# Antibody Fv variants against a bacterial Roadblock/LC7 domain-containing protein

The target is a bacterial Roadblock/LC7 domain-containing protein: MDANALIDRLFALSSQIRYVAVRAADGVTMRERAGIADASASESDRYEELLVNPTLLTLVRQRGDIDCGGMRYVLIRYGRFFQFVRPLRDGHVSVAIEADADVLALAGDLDALLDAPL

The starting Fv, numbered sequentially along each chain: VH: QVQLQQSGPRLVRPSQTLSLTCAISGDSIDWELIFWSWIRQSPSRGLEWLGRTFRIPKWYDDYAVSVKSRITVNPDTSRNQFTLQLNSVTPEDTALYYCARMSMEYLSVSVYFEYWGQGTLVTVSS VL: QSALTQPASVSGSPGQSITISCTGTSSDVLLINFVSWYQQHPDKAPKVLLYEVSKRPSGVSSRFSGSKSGNTASLTISGLQAEDQADYHCSSGLVLQDVVFGGGTKLTVL

This is the structural model for those sequences.
């Protein structure tokens, strides 16, 4: 799977996507939409994708495996945007979405795209 | 194989700073996702994690709440080592101090201490 | 602070199996999923036996096994040997959390 090709496809889903990251076995690829307001620092984004998001996914998966039918994805409302985080076979995808988006509809589109073989 | 070699004074007076060094061989302190930790052990409290430093790609620290106001863990990349400084010590800080490398399983966030230094017994007394 | 509780001591005879418990509070059920076990002989640094409850690093004997139930993790030592006489510590922590150790258990081999 080519991380940059996947990122291109994810951005194409909506102009309201601010940022996409793909973590695979060989590292993390992160990209911001050009010219977005209040962009986060690349170092904090790296901390997020290598430590925070894997921890979050691990805890939610373990909770979901008890009696909730597992986990599909996590949707987070941060102060400035939504964050969609979803596991892949050997990593995860993280997508920042503008606060005024129809985030549930977009999450459905993101989940369907990522369900295809990668 | 990875080895951790500790050094530092074994006697420290109350109110002073306890300083220990852990030299790394067989591994590099510059590698990402490796957590360089200090742990102490006393008869009354058992094993107690104190804190760690790690790089992703800049350096971060995490410290135990019990010592957070007094502790610093610093990497020294030029010497492939890391240090512990514990300020304002009291006799309650008397313990056997270990450095350790904390391992994280690939694609997991569960951690464990795979490699330990030999230990340094530090006595805090007047 | 959340603590892990271990018995102060356990004993067993050569060839028997023994179990050492590590219990969190009822609010720490997910914490038990991240338990590691260490063996410590006198005057030696601890050595990891298990991590993530039941996973065994390369070179650790299959006589050491781990399990969990509710808020309790357990270390089982089968085929007890004289060399197993040591202190045993459990710990738990995620990469972004403080690491917590249990109080330790002294195993005596009779």
């Amino acid at each position: 799977m080519d991380a940059n090709a996947l990122i291109d496809r994810l951005f194409a889903l909506s102009s309201q996507i601010r940022y996409v990251a793909v973590r695979a076995a060989d590292g993390v690829t992160m990209r911001e939409r050009a010219g977005i307001a209040d962009a986060s620092a690349s170092e904090s984004d790296r901390y997020e994708e290598l430590l925070v998001n894997p921890t979050l996914l691990t805890l939610v998966r373990q909770r979901g495996d008890i009696d909730c039918g597992g986990m599909r994805y996590v949707l987070i409302r941060y102060g400035r945007f939504f964050q969609f985080v979803r596991p892949l076979r050997d990593g995860h995808v993280s997508v920042a979405i503008e606060a005024d988006a129809d985030v549930l509809a977009l999450a459905g589109d993101l989940d369907a795209l990522l369900d295809a073989p990668l | 194989q990875v080895q951790l070699q500790q050094s530092g004074p074994r006697l420290v007076r109350p109110s002073q700073t306890l300083s220990l060094t852990c030299a790394i061989s067989g591994d590099s302190i510059d590698w990402e996702l490796i957590f360089w930790s200090w742990i102490r052990q006393s008869p009354s409290r058992g094993l107690e994690w104190l804190g760690r430093t790690f790089r992703i790609p800049k350096w971060y620290d995490d410290y135990a709440v019990s010592v957070k106001s007094r502790i610093t863990v610093n990497p020294d990349t030029s010497r492939n080592q890391f240090t512990l400084q514990l300020n304002s010590v009291t006799p309650e800080d008397t313990a056997l101090y270990y450095c350790a490398r904390m391992s994280m399983e690939y694609l997991s966030v569960s951690v464990y201490f795979e490699y330990w230094g030999q230990g340094t017994l530090v006595t805090v007394s007047s | 602070q959340s603590a892990l509780t271990q018995p102060a001591s356990v004993s067993g005879s050569p060839g028997q199996s023994i179990t050492i418990s590590c219990t969190g509070t009822s609010s720490d059920v997910l914490l038990i999923n991240f338990v590691s076990w260490y063996q410590q002989h006198p005057d030696k640094a601890p050595k990891v036996l298990l991590y993530e409850v039941s996973k065994r690093p390369s070179g650790v004997s299959s006589r050491f096994s781990g399990s969990k139930s509710g808020n309790t993790a357990s270390l089982t030592i089968s085929g007890l040997q004289a060399e197993d006489q040591a202190d045993y510590h459990c710990s738990s922590g995620l990469v972004l959390q403080d690491v917590v150790f249990g109080g330790g258990t002294k195993l005596t081999v009779l």

Every structure and outcome here is a computer prediction, and none comes from a bench measurement.

## Design 1: heavy p.Phe54Tyr

Heavy p.Phe54Tyr, in CDR-H2, is predicted to be harmless but brings no gain. Phenylalanine rests against target Tyr47 and Leu51, whereas tyrosine keeps only Leu51. New contacts from heavy Leu33 to target Leu51 and heavy Tyr106 to target Ala24 may offset that loss. The starting Fv remains the working design.

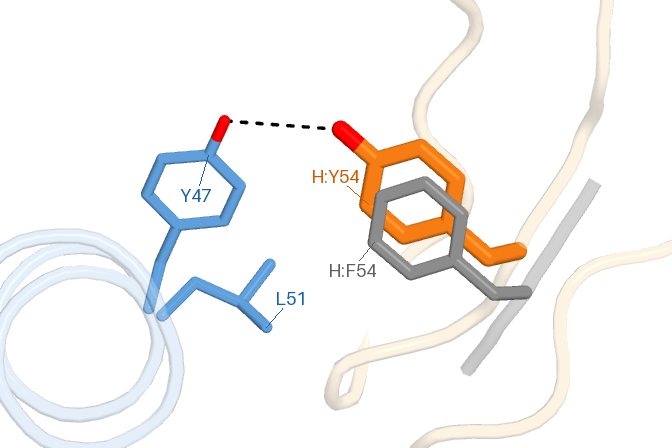
Heavy p.Phe54Tyr beside target Tyr47 and Leu51, with the old side chain gray, the new one orange and target residues blue. These views use one predicted model apiece and draw its polar contacts as dashes; the description keeps to bonds found in a majority of the models.

## Design 2: heavy p.Phe35Ser

With heavy p.Phe35Ser in CDR-H1, the modelled interface deteriorates. Phenylalanine only grazes target Leu51, yet its replacement cannot be placed reliably. The ring, which stays, may support neighboring antibody loops in a way that a small polar side chain cannot.

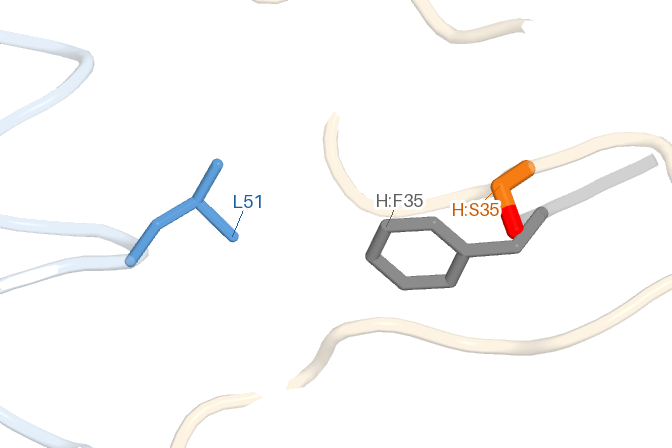
Heavy p.Phe35Ser near target Leu51.

## Design 3: heavy p.Leu107Asp

The predicted effect of heavy p.Leu107Asp, in CDR-H3, is neutral. Leucine lies against Asp90 in a target loop, while the new aspartate finds no lasting partner, as might be expected of like charges. Heavy Tyr106 perhaps compensates by reaching target Ala24 and hydrogen bonding to the Asp90 backbone. The mutation is not kept.

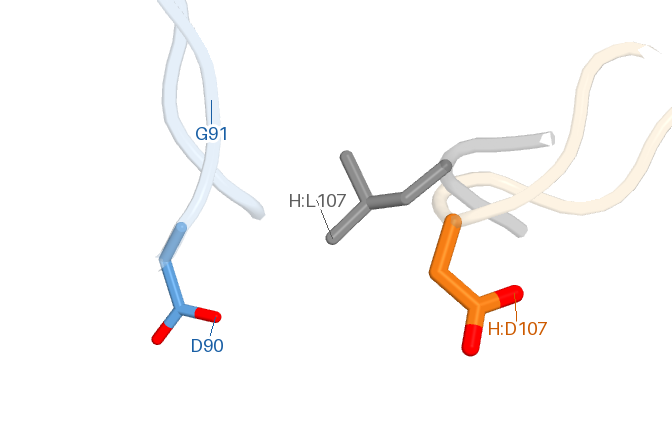
Heavy p.Leu107Asp with target Asp90 and Gly91.

## Design 4: heavy p.Val109Tyr

Heavy p.Val109Tyr, also in CDR-H3, is about level with the working design by the score. Valine covers target Pro54, Thr55 and Thr58. The longer tyrosine lies against Arg23, Leu50, Leu51 and Pro54, hydrogen bonding to Arg23 and the Leu50 backbone. Other heavy-chain contacts appear, but light Phe34 loses target Leu59. This looks like an even trade, and valine stays.

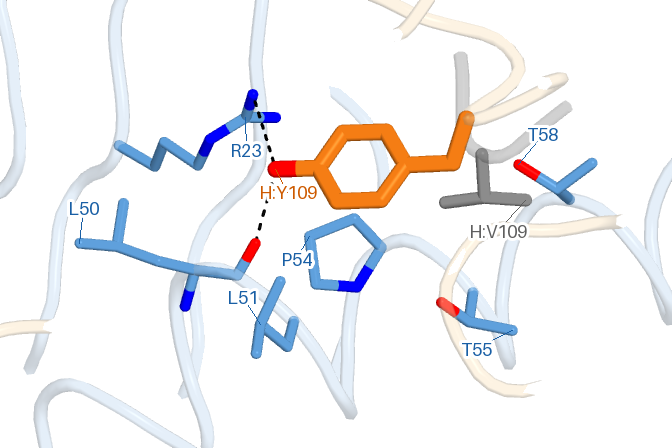
Heavy p.Val109Tyr among target Arg23, Leu50, Leu51, Pro54, Thr55 and Thr58.

## Design 5: heavy p.Tyr60Val

The calculation neither favors nor disfavors heavy p.Tyr60Val in CDR-H2, so it is not adopted. Tyrosine meets target Tyr47, whereas valine has no stable contact. Heavy Phe54 also loses Tyr47, while heavy Leu33 gains target Leu51. In this background, that aromatic packing seems dispensable.

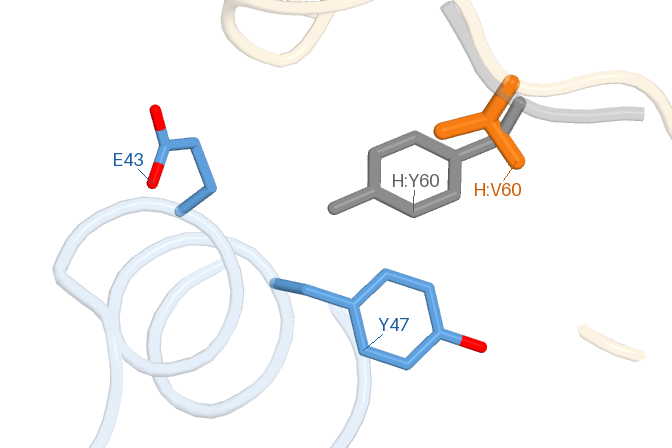
Heavy p.Tyr60Val beside target Glu43 and Tyr47.

## Design 6: light p.Val95Phe

Light p.Val95Phe, in CDR-L3, is predicted to be harmful and is dropped. Valine sits against target Leu51, but the position of the phenylalanine is uncertain. Both are hydrophobic, so the likely problem is fitting a bulky ring where a compact side chain meets the helix.

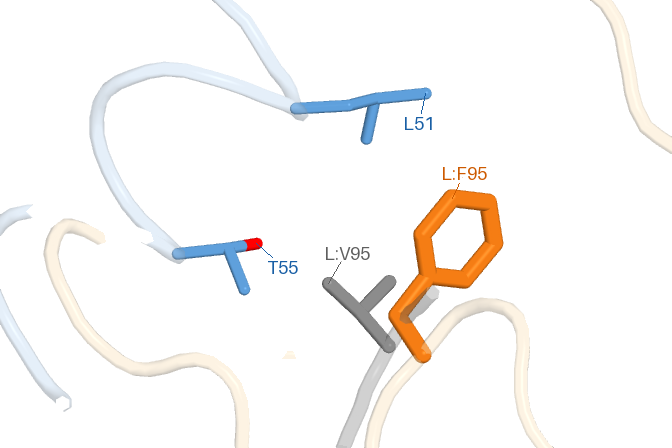
Light p.Val95Phe near target Leu51 and Thr55.

## Design 7: heavy p.Glu32Tyr

The calculation disfavors heavy p.Glu32Tyr in CDR-H1. Glutamate forms a salt bridge with target Arg46, while tyrosine has no dependable placement. Removing the negative charge opposite the arginine is a plausible cause, and glutamate is retained.

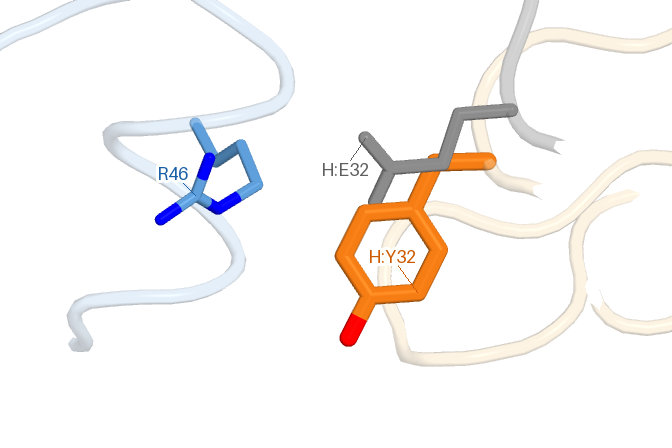
Heavy p.Glu32Tyr with target Arg46.

## Design 8: heavy p.Trp31Thr

With heavy p.Trp31Thr in CDR-H1, the modelled interface improves greatly, and this becomes the working design. Neither residue touches the target consistently. Elsewhere, heavy Ile56 gains target Tyr47, heavy Met104 gains Leu51, and the heavy Ser108 backbone hydrogen bonds to Thr58. Heavy Pro57, heavy Val109 and light Phe34 lose target Arg46, Thr58 and Leu59, respectively. Removing the large indole may let the loops settle differently, though these exchanges do not readily explain so large a gain.

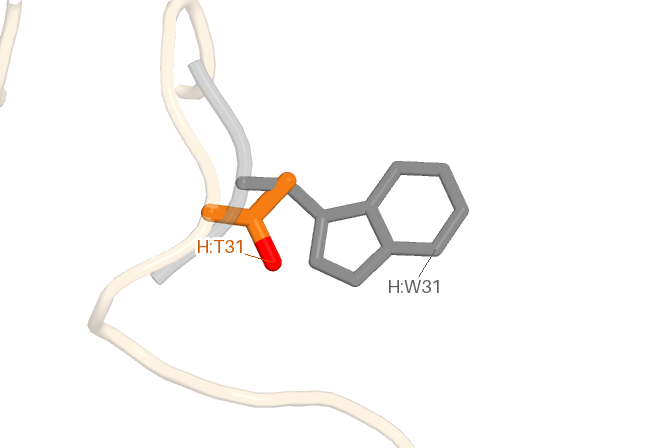
Heavy p.Trp31Thr, with no target residue near enough to draw.

## Design 9: light p.Asn33Tyr

Light p.Asn33Tyr, in CDR-L1, is far inferior to the new working design by the score. Asparagine both touches and hydrogen bonds to target Gln62, whereas the model cannot settle on a position for tyrosine. The short amide probably pairs with glutamine at a distance that a phenol cannot match, and it stays.

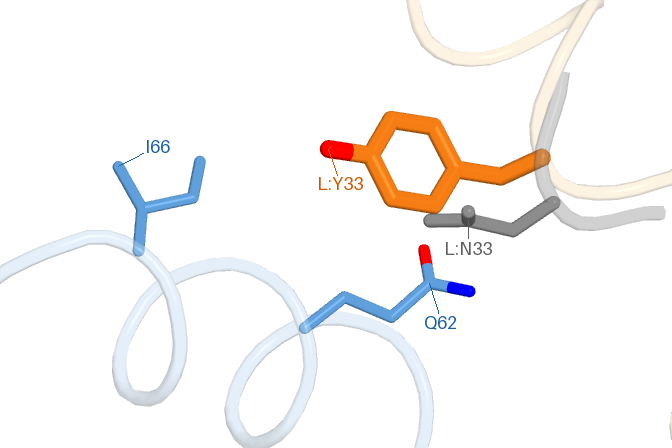
Light p.Asn33Tyr beside target Gln62 and Ile66.

## Design 10: heavy p.Glu114Asp

Heavy p.Glu114Asp, in CDR-H3, is predicted to be helpful and joins the working design. Neither acid has a persistent target contact, and heavy Ile56 shifts from target Tyr47 to Arg46. A shorter side chain of the same charge might suit the base of the loop, but the contacts leave the cause open.

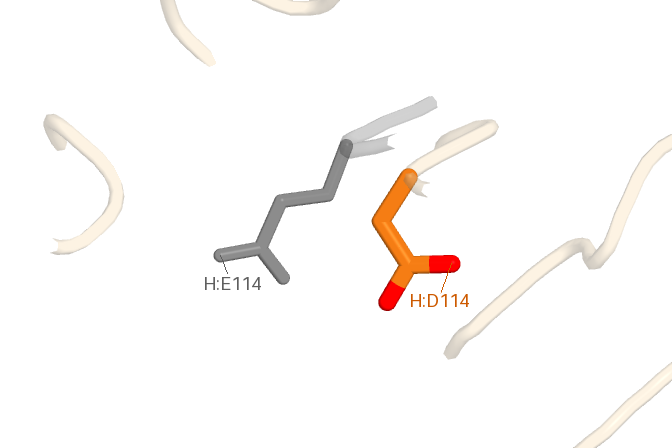
Heavy p.Glu114Asp, with no target residue within drawing range.

## Design 11: heavy p.Glu32Asp

For heavy p.Glu32Asp in CDR-H1, the predicted effect is negative, so glutamate remains. The salt bridge to target Arg46 survives, but light Leu96 loses target Thr55. Taken with the tyrosine variant, this suggests that reach matters as well as charge: the shorter acid may hold the arginine only if the Fv shifts.

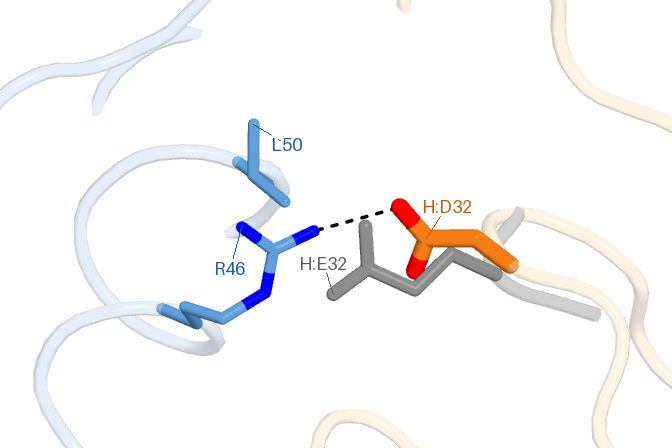
Heavy p.Glu32Asp near target Arg46 and Leu50.

## Design 12: heavy p.Tyr60Phe

Heavy p.Tyr60Phe, in CDR-H2, is strongly disfavored by the calculation and is set aside. Both rings meet target Tyr47, and heavy Lys58 even gains target Glu43, so the contacts do not explain the drop. A simple need for the hydroxyl is doubtful, since valine was tolerated here, albeit in an earlier background.

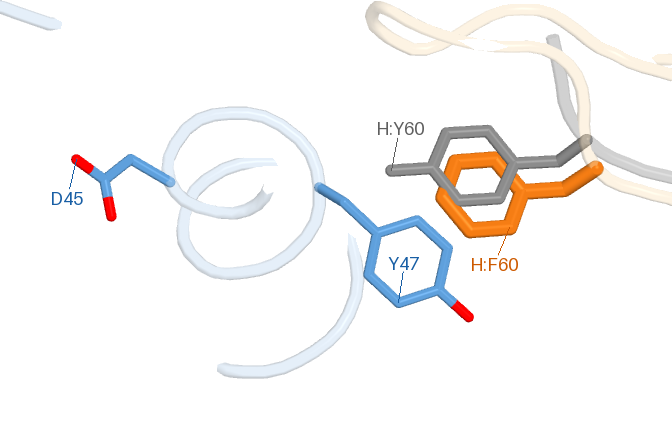
Heavy p.Tyr60Phe with target Asp45 and Tyr47.

## Design 13: heavy p.Tyr106Val

The modelled interface deteriorates with heavy p.Tyr106Val in CDR-H3. Tyrosine nestles among target Arg23, Ala24, Ala25, Gly27, Val28 and Leu50, hydrogen bonding to the backbone of Ala24 and Gly27. Valine merely brushes Arg23 and Ala25. It presumably lacks the length and polar tip that this site suits, and tyrosine is kept.

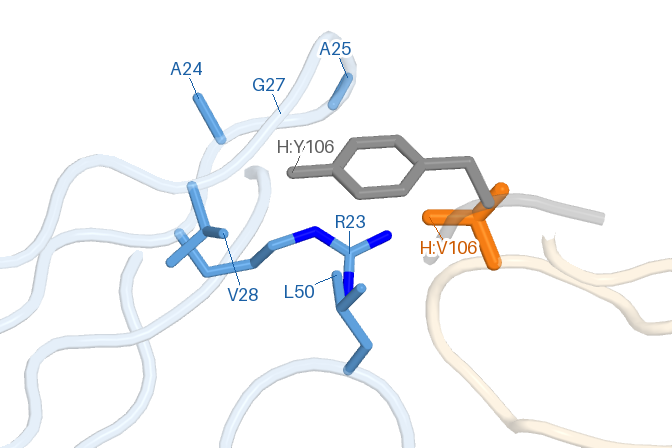
Heavy p.Tyr106Val among target Arg23, Ala24, Ala25, Gly27, Val28 and Leu50.

## Design 14: light p.Gln97Phe

Light p.Gln97Phe, in CDR-L3, is superior by the score and enters the working design. Glutamine has no regular partner on the target, whereas phenylalanine rests on Leu59. Heavy Pro57 also regains target Arg46. Covering a helical leucine with a nonpolar ring is a likely source of the benefit.

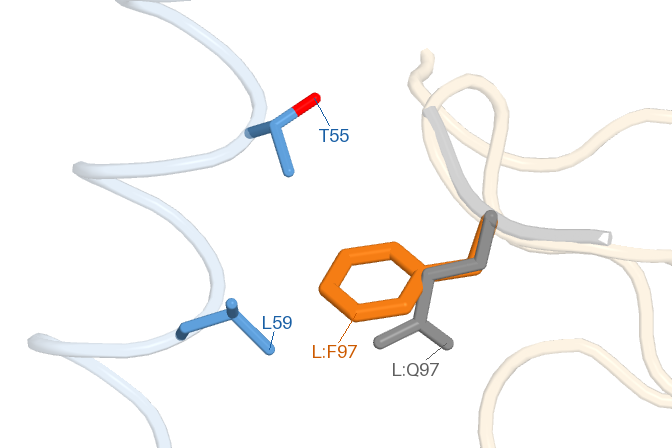
Light p.Gln97Phe beside target Thr55 and Leu59.

## Design 15: heavy p.Leu107Gly

Heavy p.Leu107Gly, in CDR-H3, is predicted to be harmless, though it is not carried forward. Leucine now lies against target Arg23 and Ala25, while glycine only skims Arg23. Heavy Pro57, heavy Tyr106 and light Val95 lose packing against target Arg46, Ala24 and Leu51, respectively. Since aspartate was also tolerated, this side chain appears to contribute little.

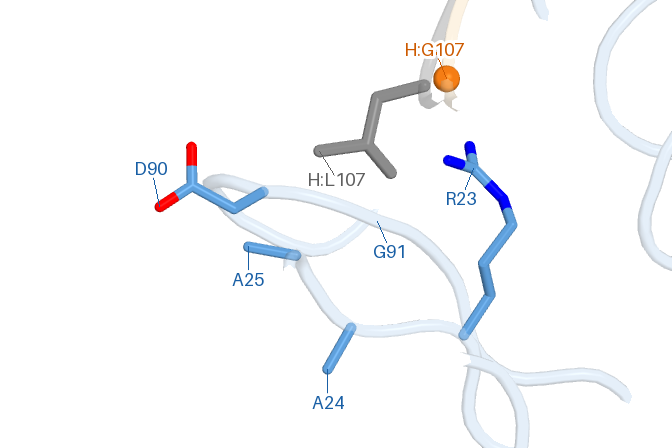
Heavy p.Leu107Gly with target Arg23, Ala24, Ala25, Asp90 and Gly91.

## Design 16: heavy p.Phe54Trp

The predicted effect of heavy p.Phe54Trp, in CDR-H2, is negative, and phenylalanine stays. Tryptophan preserves the contacts with target Tyr47 and Leu51, but light Val95 loses Leu51 and light Leu96 loses Thr55. Tyrosine was tolerated earlier, so the wider indole may be nudging CDR-L3 off the helix.

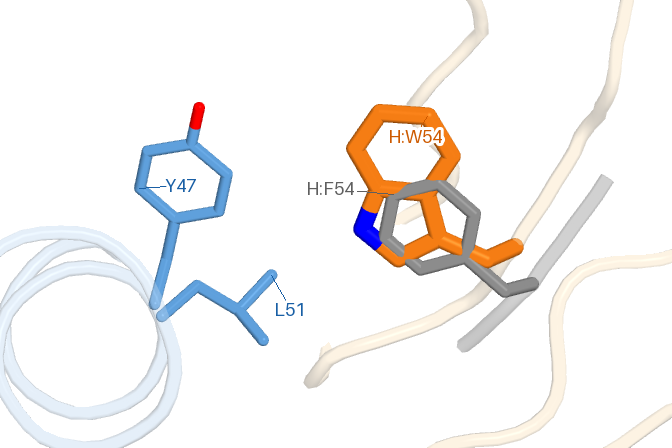
Heavy p.Phe54Trp near target Tyr47 and Leu51.

## What this target wants from a binder

The best overall is design 14, which combines heavy p.Trp31Thr, heavy p.Glu114Asp and light p.Gln97Phe. It is far superior to the start by the score, and its interface is predicted with confidence.

Its sequence: VH: QVQLQQSGPRLVRPSQTLSLTCAISGDSIDTELIFWSWIRQSPSRGLEWLGRTFRIPKWYDDYAVSVKSRITVNPDTSRNQFTLQLNSVTPEDTALYYCARMSMEYLSVSVYFDYWGQGTLVTVSS VL: QSALTQPASVSGSPGQSITISCTGTSSDVLLINFVSWYQQHPDKAPKVLLYEVSKRPSGVSSRFSGSKSGNTASLTISGLQAEDQADYHCSSGLVLFDVVFGGGTKLTVL

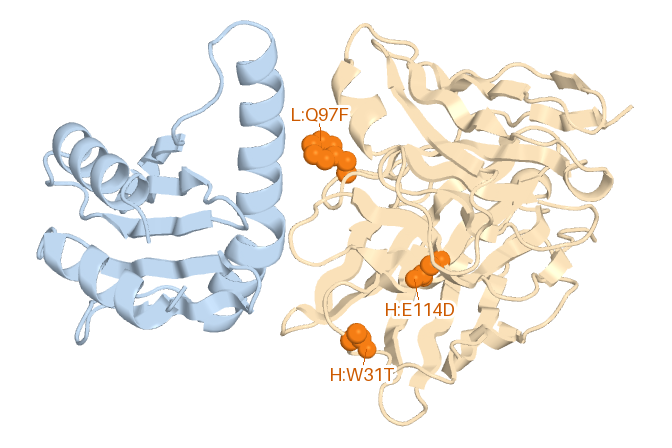
The final complex, with the target pale blue, the binder pale orange and side chains that differ from the start as orange spheres.

The predictions favor nonpolar cover along the target's helical surface. Heavy Phe35 and Phe54 and compact light Val95 gather around target Leu51, while light Phe97 extends the cover at Leu59. Around that patch, they favor polar partners of a particular length: glutamate at heavy 32 for target Arg46, asparagine at light 33 for Gln62, and tyrosine at heavy 106 for the Ala24 and Gly27 backbone. Away from direct contact, they prefer the smaller threonine at heavy 31 and aspartate at heavy 114.

Heavy 107 and 109 appear tolerant of change. The calculations argue against tryptophan at heavy 54, aromatic bulk at light 33 or 95, small side chains at heavy 35 or 106, and a shorter or uncharged residue at heavy 32. At heavy 60, facing target Tyr47, they strongly prefer tyrosine to phenylalanine.